Tuning an antibody against a bacterial ABM domain protein

The target was an ABM domain-containing protein from Pseudomonadota. The binding site combined a helical face, rich in charged side chains, with a neighboring strand. The binder was an antibody Fv. No design here was made or tested, and every structure and binding effect is a prediction.

Target sequence: MPKLAIIATIDVAPGTRDKVLPLLMAHRTRSLKDEPGTLEFNVLVPRDDAAKLLLHEVYQDEAAFEAHRNAPSIAQFRKESAEFGVKVAGTWCTPAE

Starting antibody: VH: QVQLVQSGAEVKKPGSSVKVSCKASGYTFTSYTMHWVRQAPGQGLEWMGWIDPGNGDAQYNEKFKGRVTITADKSTSTAYMELSSLRSEDTAVYYCARSQRGLLYWGQGTTVTVSS VL: DIQMTQSPSSLSASVGDRVTITCKASQNIDNELAWYQQKPGKAPKSLISSASTLQSGVPSRFSGSGSGTDFTLTISSLQPEDFATYFCQQSYNAPYTFGQGTKVEIK

The two are predicted to dock like this:
Amino acid sequence: MPKLAIIATIDVAPGTRDKVLPLLMAHRTRSLKDEPGTLEFNVLVPRDDAAKLLLHEVYQDEAAFEAHRNAPSIAQFRKESAEFGVKVAGTWCTPAE
Amino acid sequence: QVQLVQSGAEVKKPGSSVKVSCKASGYTFTSYTMHWVRQAPGQGLEWMGWIDPGNGDAQYNEKFKGRVTITADKSTSTAYMELSSLRSEDTAVYYCARSQRGLLYWGQGTTVTVSS
Amino acid sequence: DIQMTQSPSSLSASVGDRVTITCKASQNIDNELAWYQQKPGKAPKSLISSASTLQSGVPSRFSGSGSGTDFTLTISSLQPEDFATYFCQQSYNAPYTFGQGTKVEIK
Repeated sequence: MPKLAIIATIDVAPGTRDKVLPLLMAHRTRSLKDEPGTLEFNVLVPRDDAAKLLLHEVYQDEAAFEAHRNAPSIAQFRKESAEFGVKVAGTWCTPAE
Repeated sequence: QVQLVQSGAEVKKPGSSVKVSCKASGYTFTSYTMHWVRQAPGQGLEWMGWIDPGNGDAQYNEKFKGRVTITADKSTSTAYMELSSLRSEDTAVYYCARSQRGLLYWGQGTTVTVSS
Repeated sequence: DIQMTQSPSSLSASVGDRVTITCKASQNIDNELAWYQQKPGKAPKSLISSASTLQSGVPSRFSGSGSGTDFTLTISSLQPEDFATYFCQQSYNAPYTFGQGTKVEIK
């Protein structure tokens, strides 16, 4: 029963990262609290690219990721961040070992 | 090795219901969502809903207005889709599909014909 | 609901041609887009996930590109077995809608 890890790059509109980050951290808090299959949700701030955020997420399985993608928390984040040009690209990974 | 084997073709009258089965094998049934998609003759593909077989939670396309029910039986690795109050426009091929990495892997399809 | 619009709805091409099919989403879907091939009387077959990730066993002449709202499926040199209908589908959130399809026919 393999867990699913996602490494995601979030692109934001120039100059908006400081506005997106708190919204993303609130989304993280809600997701970890409310979604049993969302096991880890780590937000990383690149030191050399002010228009990006990175995520390391771990889900119990692919069904848990599907549930996350349709949950109230991500819907709220998408609404709150709509004006900042947020775009996400993910790489699907199996945790090694 | 992944296989989704659906029940056979059905001919139904308007106002009745149909229940299509989808037996899954070759993967962990509870770890992936199962989707249902239909295709009317000469038409495109229409997503009907999905189920998380691990906990039984389902989500539906609102276009069906409560006429569709999707269930799963973990002990037999079988998903079901029931469509009620059938109309002639429900004549279609009905597919189950397992999602993996945002991509559907399809069963062979079940033809449902609703004759007026 | 996210609407997916494919262009063209049909095209005629010869073996060896480069074929380009576009898919436009009514809102940002990041890279959450899949491409399927369907031949008459058959279930759709998966080609590409996440906009550009080619599925195992799919010939390298197939490629996908795009992000956000605009996506492209390209067949670099059309082969006889590629005459089919192609669908895009967003996997961003439910309902997971499909494009209306692009029928690729022999000229």

Numbering runs sequentially along each chain. H: and L: mark the antibody's heavy and light chains, and residues without a prefix belong to the target.

The helical face presented E62, A63, E66, A67, R69, N70 and R78, while the strand ran from K87 to W92. Initially, the heavy chain sat mainly over D61 to E66, and the light chain reached R69, N70, R78 and V88. This design was the first lead, and each candidate was built on the current lead and compared with it.

The first candidate combined H:T30A and H:H35R in CDR-H1, and predicted binding held steady. H:30 only grazed D61 and A63 with either side chain. The arginine turned a faint contact with E66 into a salt bridge, and H:T33 gained a hydrogen bond to the same glutamate. Burying charges costs them their water, which may explain the lack of a net gain. Neither substitution was kept.

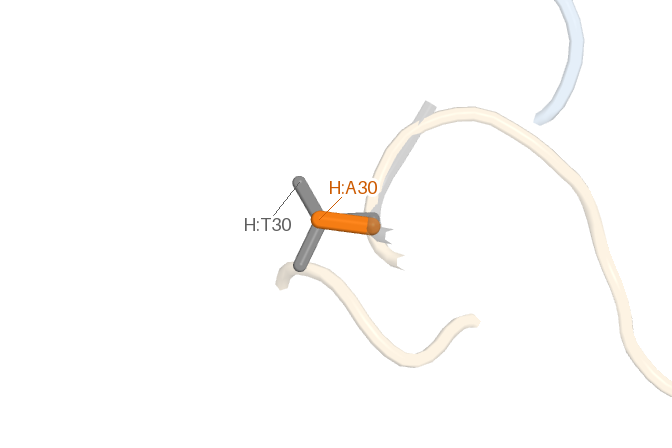
H:T30A, with no target residue near enough to draw; close-ups show old side chains in gray, new ones in orange and target residues in blue. Dashes in these pictures mark polar contacts in a single prediction; the discussion ignores those that don't recur across predictions.

With L:N28S in CDR-L1 and L:Y92E in CDR-L3, predicted affinity fell below the current lead's. The serine gave up a slight touch on V86 and K87. L:Y92 had lain against R78 and hydrogen-bonded to it, whereas the glutamate turned to R69, forming a salt bridge and a backbone hydrogen bond. Losing the ring's hold on R78 was the likelier cost, though the two changes were not separated.

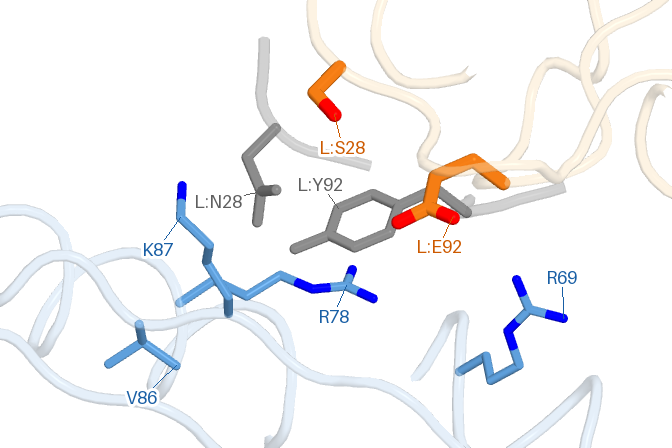
L:Y92E and L:N28S, with R69, R78, V86 and K87.

The complex carrying H:T33Y, L:N28L and L:N31H was predicted to bind far less tightly. In CDR-H1, H:T33 had rested on A63 and E66, while the two CDR-L1 asparagines had made little or no contact. The candidate could not be placed reliably on the target, leaving no new contacts to explain the drop.

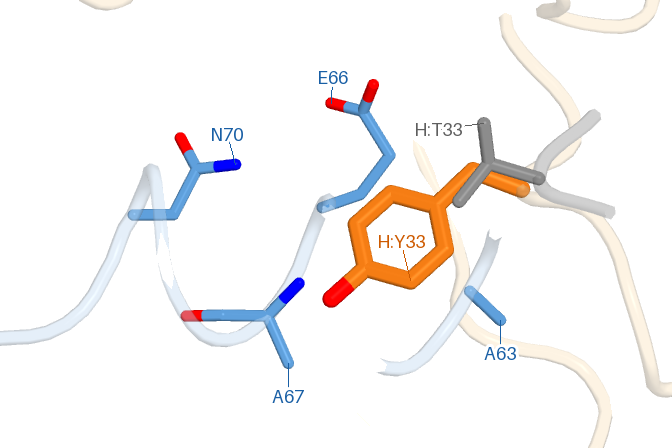
H:T33Y, with A63, E66, A67 and N70.

Next came H:Q59N, L:D30Q and L:Y96H, and the computed verdict was a loss. The glutamine at L:30 preserved the aspartate's packing and hydrogen bond to the V88 backbone, and H:Q59, in CDR-H2, had little contact with N70 to lose. In CDR-L3, however, L:Y96 had hydrogen-bonded to E66 and N70, and the shorter histidine scarcely reached either. That made it the main suspect.

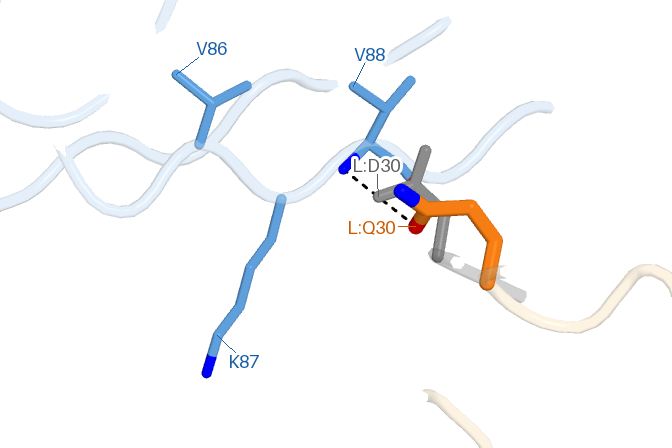
L:D30Q, with V86, K87 and V88.

For H:Q100H, in CDR-H3, modelled binding improved. The glutamine had only brushed E62, but the histidine packed against it and formed a hydrogen bond. A rigid ring that can donate a hydrogen bond is a natural partner for a carboxylate, and this substitution came alone, so it could take the credit. The candidate became the current lead.

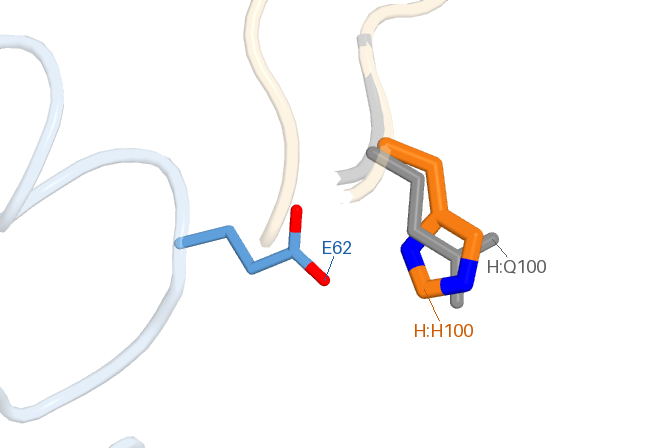
H:Q100H, with E62.

Here H:D52N, in CDR-H2, left predicted binding about level. Both side chains sat at the fringe of A63, so the charge seemed to matter little. Across the interface, L:D30 lost its hold on V88 without an evident penalty. The lead was unchanged.

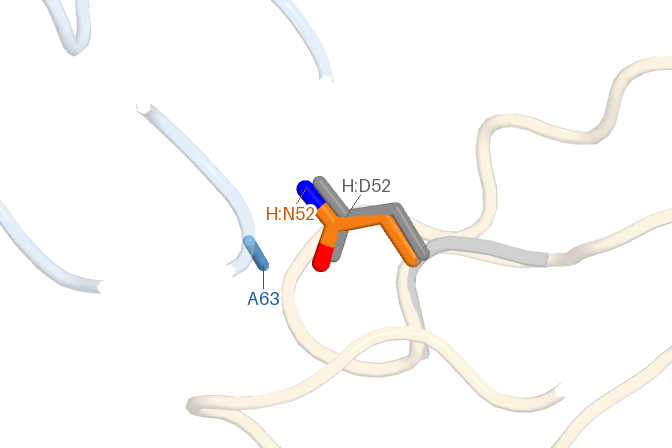
H:D52N, with A63.

With H:Y32A, H:T33D and L:Y92H, expected affinity dropped sharply. H:Y32 had covered M1 and E62, H:T33 had covered A63 and E66, and L:Y92 had held R78. No dependable binding arrangement emerged. Removing a ring and putting an acid beside E66 were both plausible liabilities, but no single substitution could be blamed.

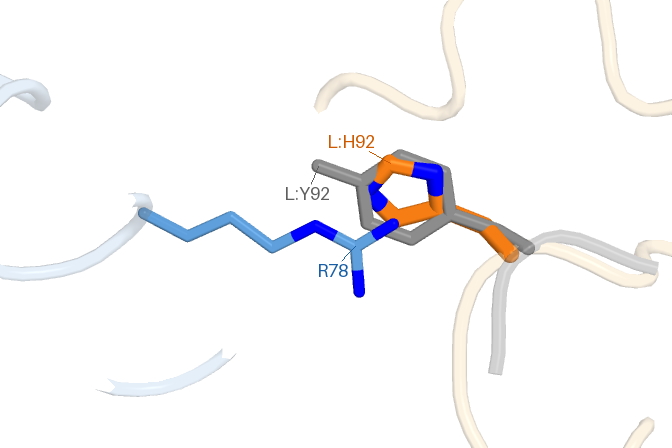
L:Y92H beside R78, with the variant laid onto the earlier design's pose.

The complex with H:H100E and H:R101P, both in CDR-H3, was modelled as binding less tightly than the current lead. The glutamate barely met E62, whose charge it shared. Proline still packed on W92 but, lacking a backbone NH, gave up the hydrogen bond H:R101 had made to E62. New contacts elsewhere, including a bond from H:S99 to E62, apparently did not make up for losing both.

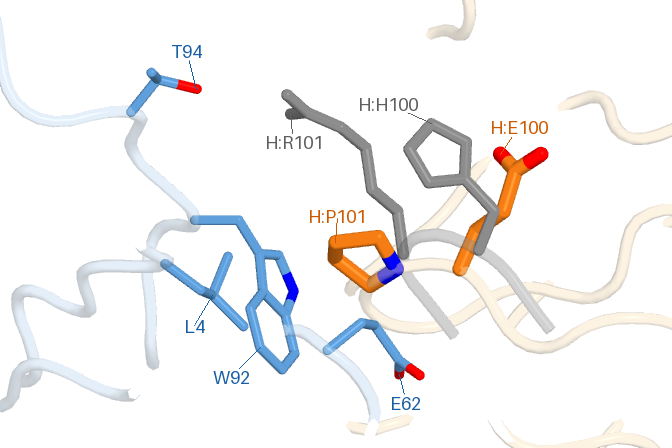
H:R101P and H:H100E, with L4, E62, W92 and T94.

The verdict on H:D52K with H:R101K was neutral for predicted binding. Lysine at H:101 did what arginine had done, packing on W92 and bonding to E62 through its backbone. Lysine at H:52 reached farther than aspartate and settled against A63 and A67, but the pair brought no net benefit and was not kept.

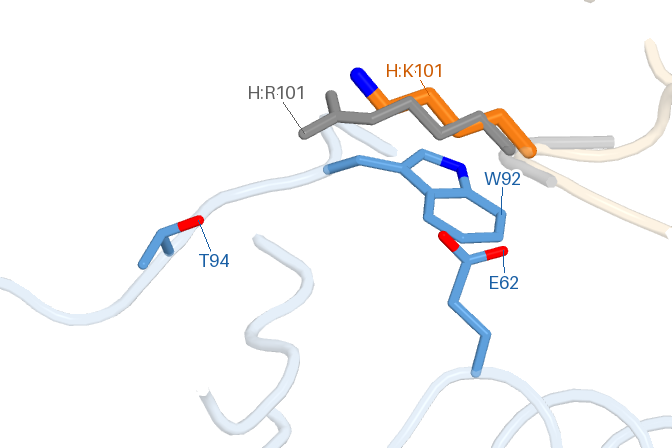
H:R101K, with E62, W92 and T94.

For H:Y32F, computed binding persisted essentially unchanged. Phenylalanine packed on M1 and E62 just as tyrosine had, suggesting that the hydroxyl contributed little at this CDR-H1 position. The lead kept its tyrosine.

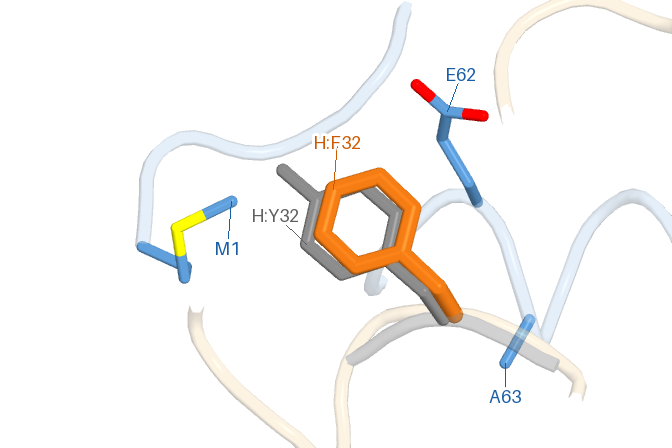
H:Y32F, with M1, E62 and A63.

Here H:T33F and L:S91F together raised predicted binding. The ring at H:33 extended the threonine's footprint on A63 and E66 to A67, and such small alanines leave room for a flat, nonpolar side chain. In CDR-L3, L:91 kept its backbone hydrogen bond to R69. The surrounding bonds shifted: H:H35 gained one to E66, H:W50 to N70 and the L:Y92 backbone to R78, while backbone bonds from H:S31 to E62 and L:A94 to N70 disappeared, as did the packing of H:W50 on E66. Both substitutions entered the current lead, their separate shares unknown.

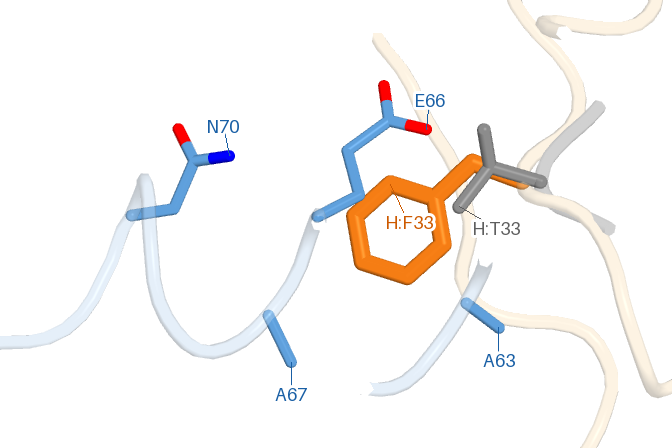
H:T33F, with A63, E66, A67 and N70.

With H:T30W, modelled affinity decreased steeply. Like the threonine, the tryptophan hardly touched D61 and A63, and the bond from H:W50 to N70 was lost. Its bulk may have disturbed CDR-H1, but the contacts did not account for so large a drop.

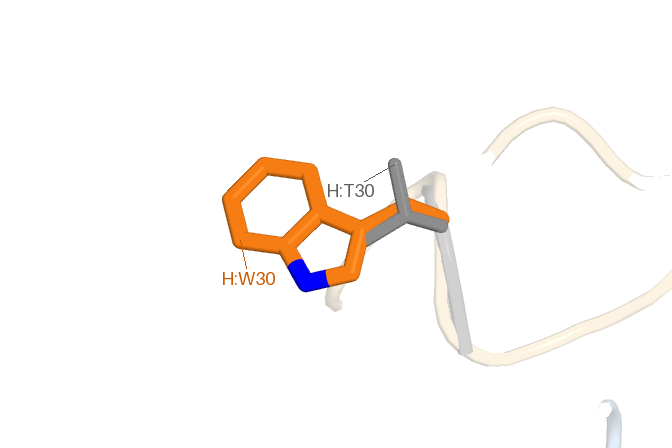
H:T30W, with no target residue near enough to draw.

The L:F91T complex was expected to bind less tightly than the current lead. The backbone bond to R69 survived, so target contacts offered no explanation. Because this change came alone, it suggested that the phenylalanine itself mattered, perhaps by supporting the neighboring loops.

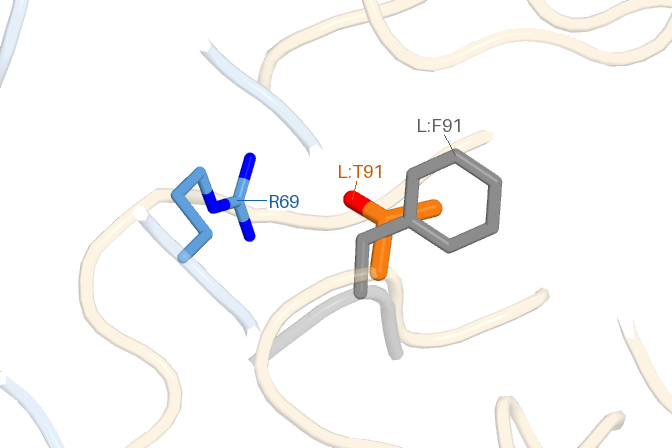
L:F91T, with R69.

The combination of H:T28I, L:D30S and L:F91I was computed as a large loss. In CDR-H1, isoleucine loosened the threonine's contact with M1. The serine retained the contacts with K87 and V88, and L:91 still bonded to R69. Yet three hydrogen bonds vanished elsewhere, from H:H35 and H:S99 to E66 and from H:W50 to N70. This fitted a supporting role for L:F91 without proving it.

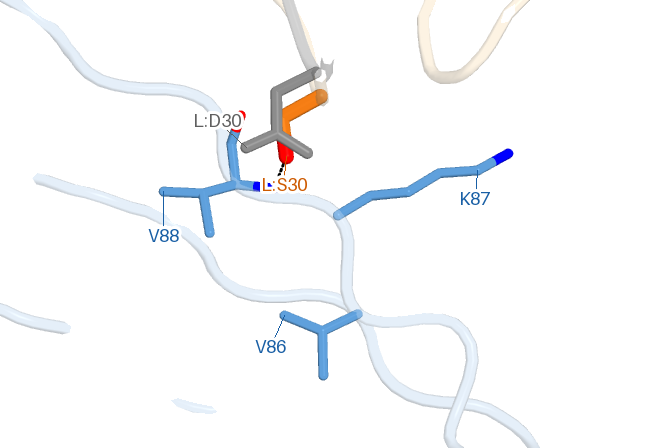
L:D30S, with V86, K87 and V88.

For H:Y32W, predicted binding deteriorated badly. Tyrosine in this lead packed on E62, and tryptophan reached M1 as well. But H:H100 lost its hydrogen bond to E62, H:H35 its bond to E66 and H:W50 its bond to N70. Since phenylalanine had been tolerated earlier, the double ring was probably too large.

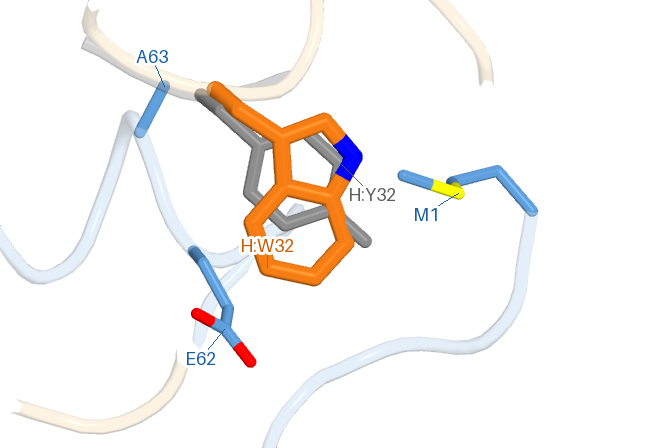
H:Y32W, with M1, E62 and A63.

Here H:D52N, L:N31W and L:N93S strengthened modelled binding. In CDR-L1, L:N31 had only skimmed V88, A89 and G90, whereas tryptophan packed on A89, G90 and W92. Alanine and glycine leave a strand's surface open to a broad ring. H:52 stayed marginal, as did L:93 beside R78, and H:D52N had been neutral alone. The tryptophan was thus the likeliest source of the gain, though it was not isolated. All three joined the current lead.

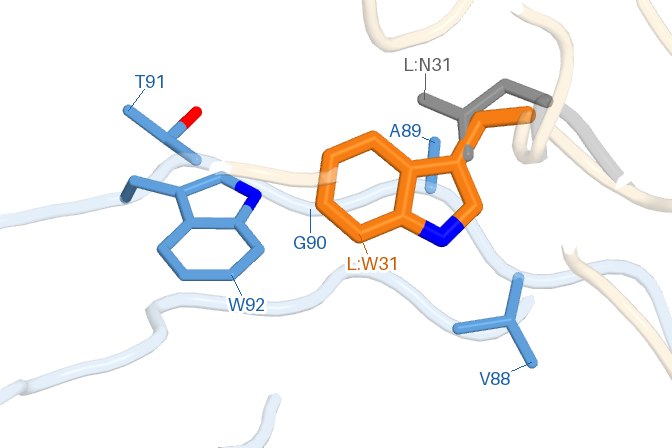
L:N31W, with V88, A89, G90, T91 and W92.

With H:N52S and H:R101Y, predicted affinity decreased. The serine lost a faint contact with A63 and A67. The tyrosine kept the backbone bond to E62 and the packing on W92, added packing on L4 and E62, and came with new contacts from H:S31 and L:S50. However, H:H100 lost both its bond and its packing with E62, which may have outweighed those additions.

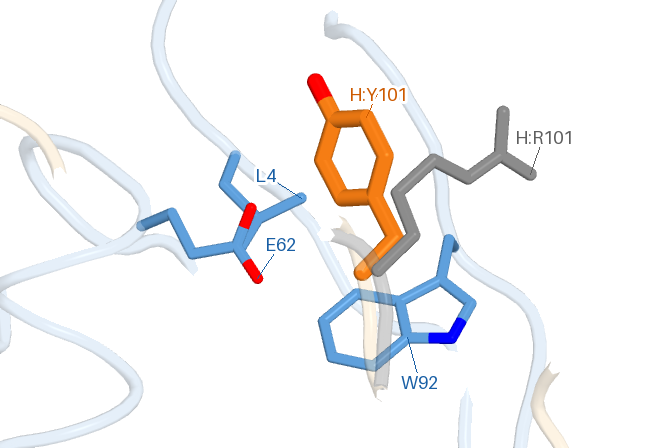
H:R101Y, with L4, E62 and W92.

The complex with H:Y32W, now built on the updated lead, was predicted to bind far less tightly. Tryptophan again added M1 to the tyrosine's contact with E62, but H:T28 lost M1 and H:H100 let go of E62. The repeated loss of that histidine's bond supported the idea of crowding.

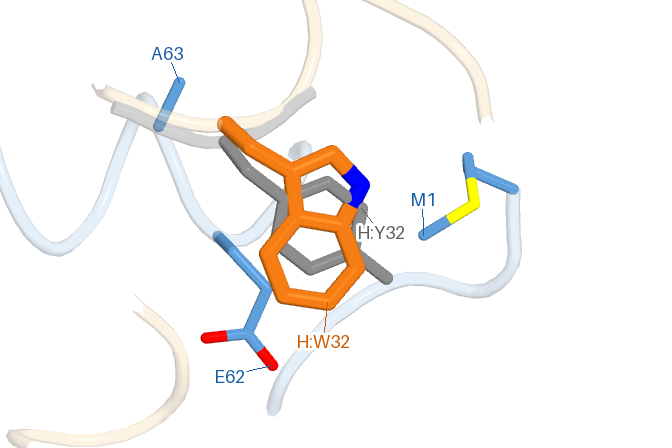
H:Y32W on the updated lead, with M1, E62 and A63.

The best design overall carried H:T33F, H:D52N, H:Q100H, L:N31W, L:S91F and L:N93S. It was predicted to bind far better than the starting antibody, with a confidently modelled interface.

Final antibody: VH: QVQLVQSGAEVKKPGSSVKVSCKASGYTFTSYFMHWVRQAPGQGLEWMGWINPGNGDAQYNEKFKGRVTITADKSTSTAYMELSSLRSEDTAVYYCARSHRGLLYWGQGTTVTVSS VL: DIQMTQSPSSLSASVGDRVTITCKASQNIDWELAWYQQKPGKAPKSLISSASTLQSGVPSRFSGSGSGTDFTLTISSLQPEDFATYFCQQFYSAPYTFGQGTKVEIK

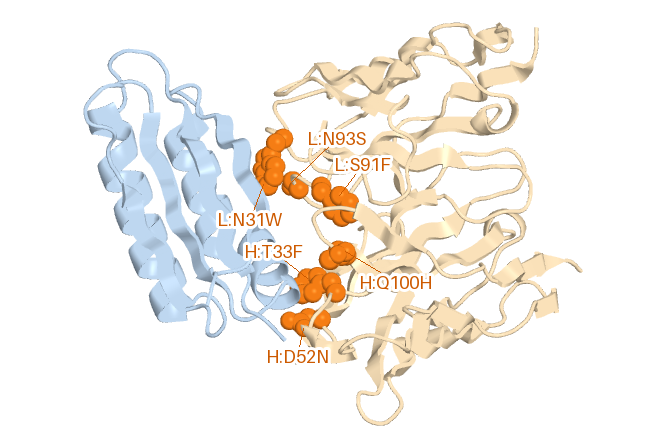
The whole final complex, with the target in pale blue, the binder in pale orange and side chains that differ from the start as orange spheres.

Against this target, the predictions favored hydrogen-bond partners for the polar helical face. E62 was served by histidine at H:100 and by the backbone of H:101, where arginine or lysine also packed on W92. H:H35 and H:S99 bonded to E66, and H:W50 and L:Y96 to N70. L:E32 paired with R69, L:Y92 held R78, and H:S31 bonded to D61.

They also favored rings over the target's smallest residues, with phenylalanine at H:33 across A63 and A67, and tryptophan at L:31 across A89 and G90, although both arrived with other substitutions. Phenylalanine was preferred at L:91 and a single aromatic ring at H:32. L:30 reached the V88 backbone with any of three polar side chains.

The predictions argued against tryptophan at H:30 or H:32 and threonine at L:91. Less directly, they argued against proline at H:101, acids facing E62 or E66, and replacing the tyrosines at L:92 and L:96. Candidates that added a salt bridge showed no predicted gain, and those that broke the bond between H:H100 and E62 all fared worse, whatever contacts they added.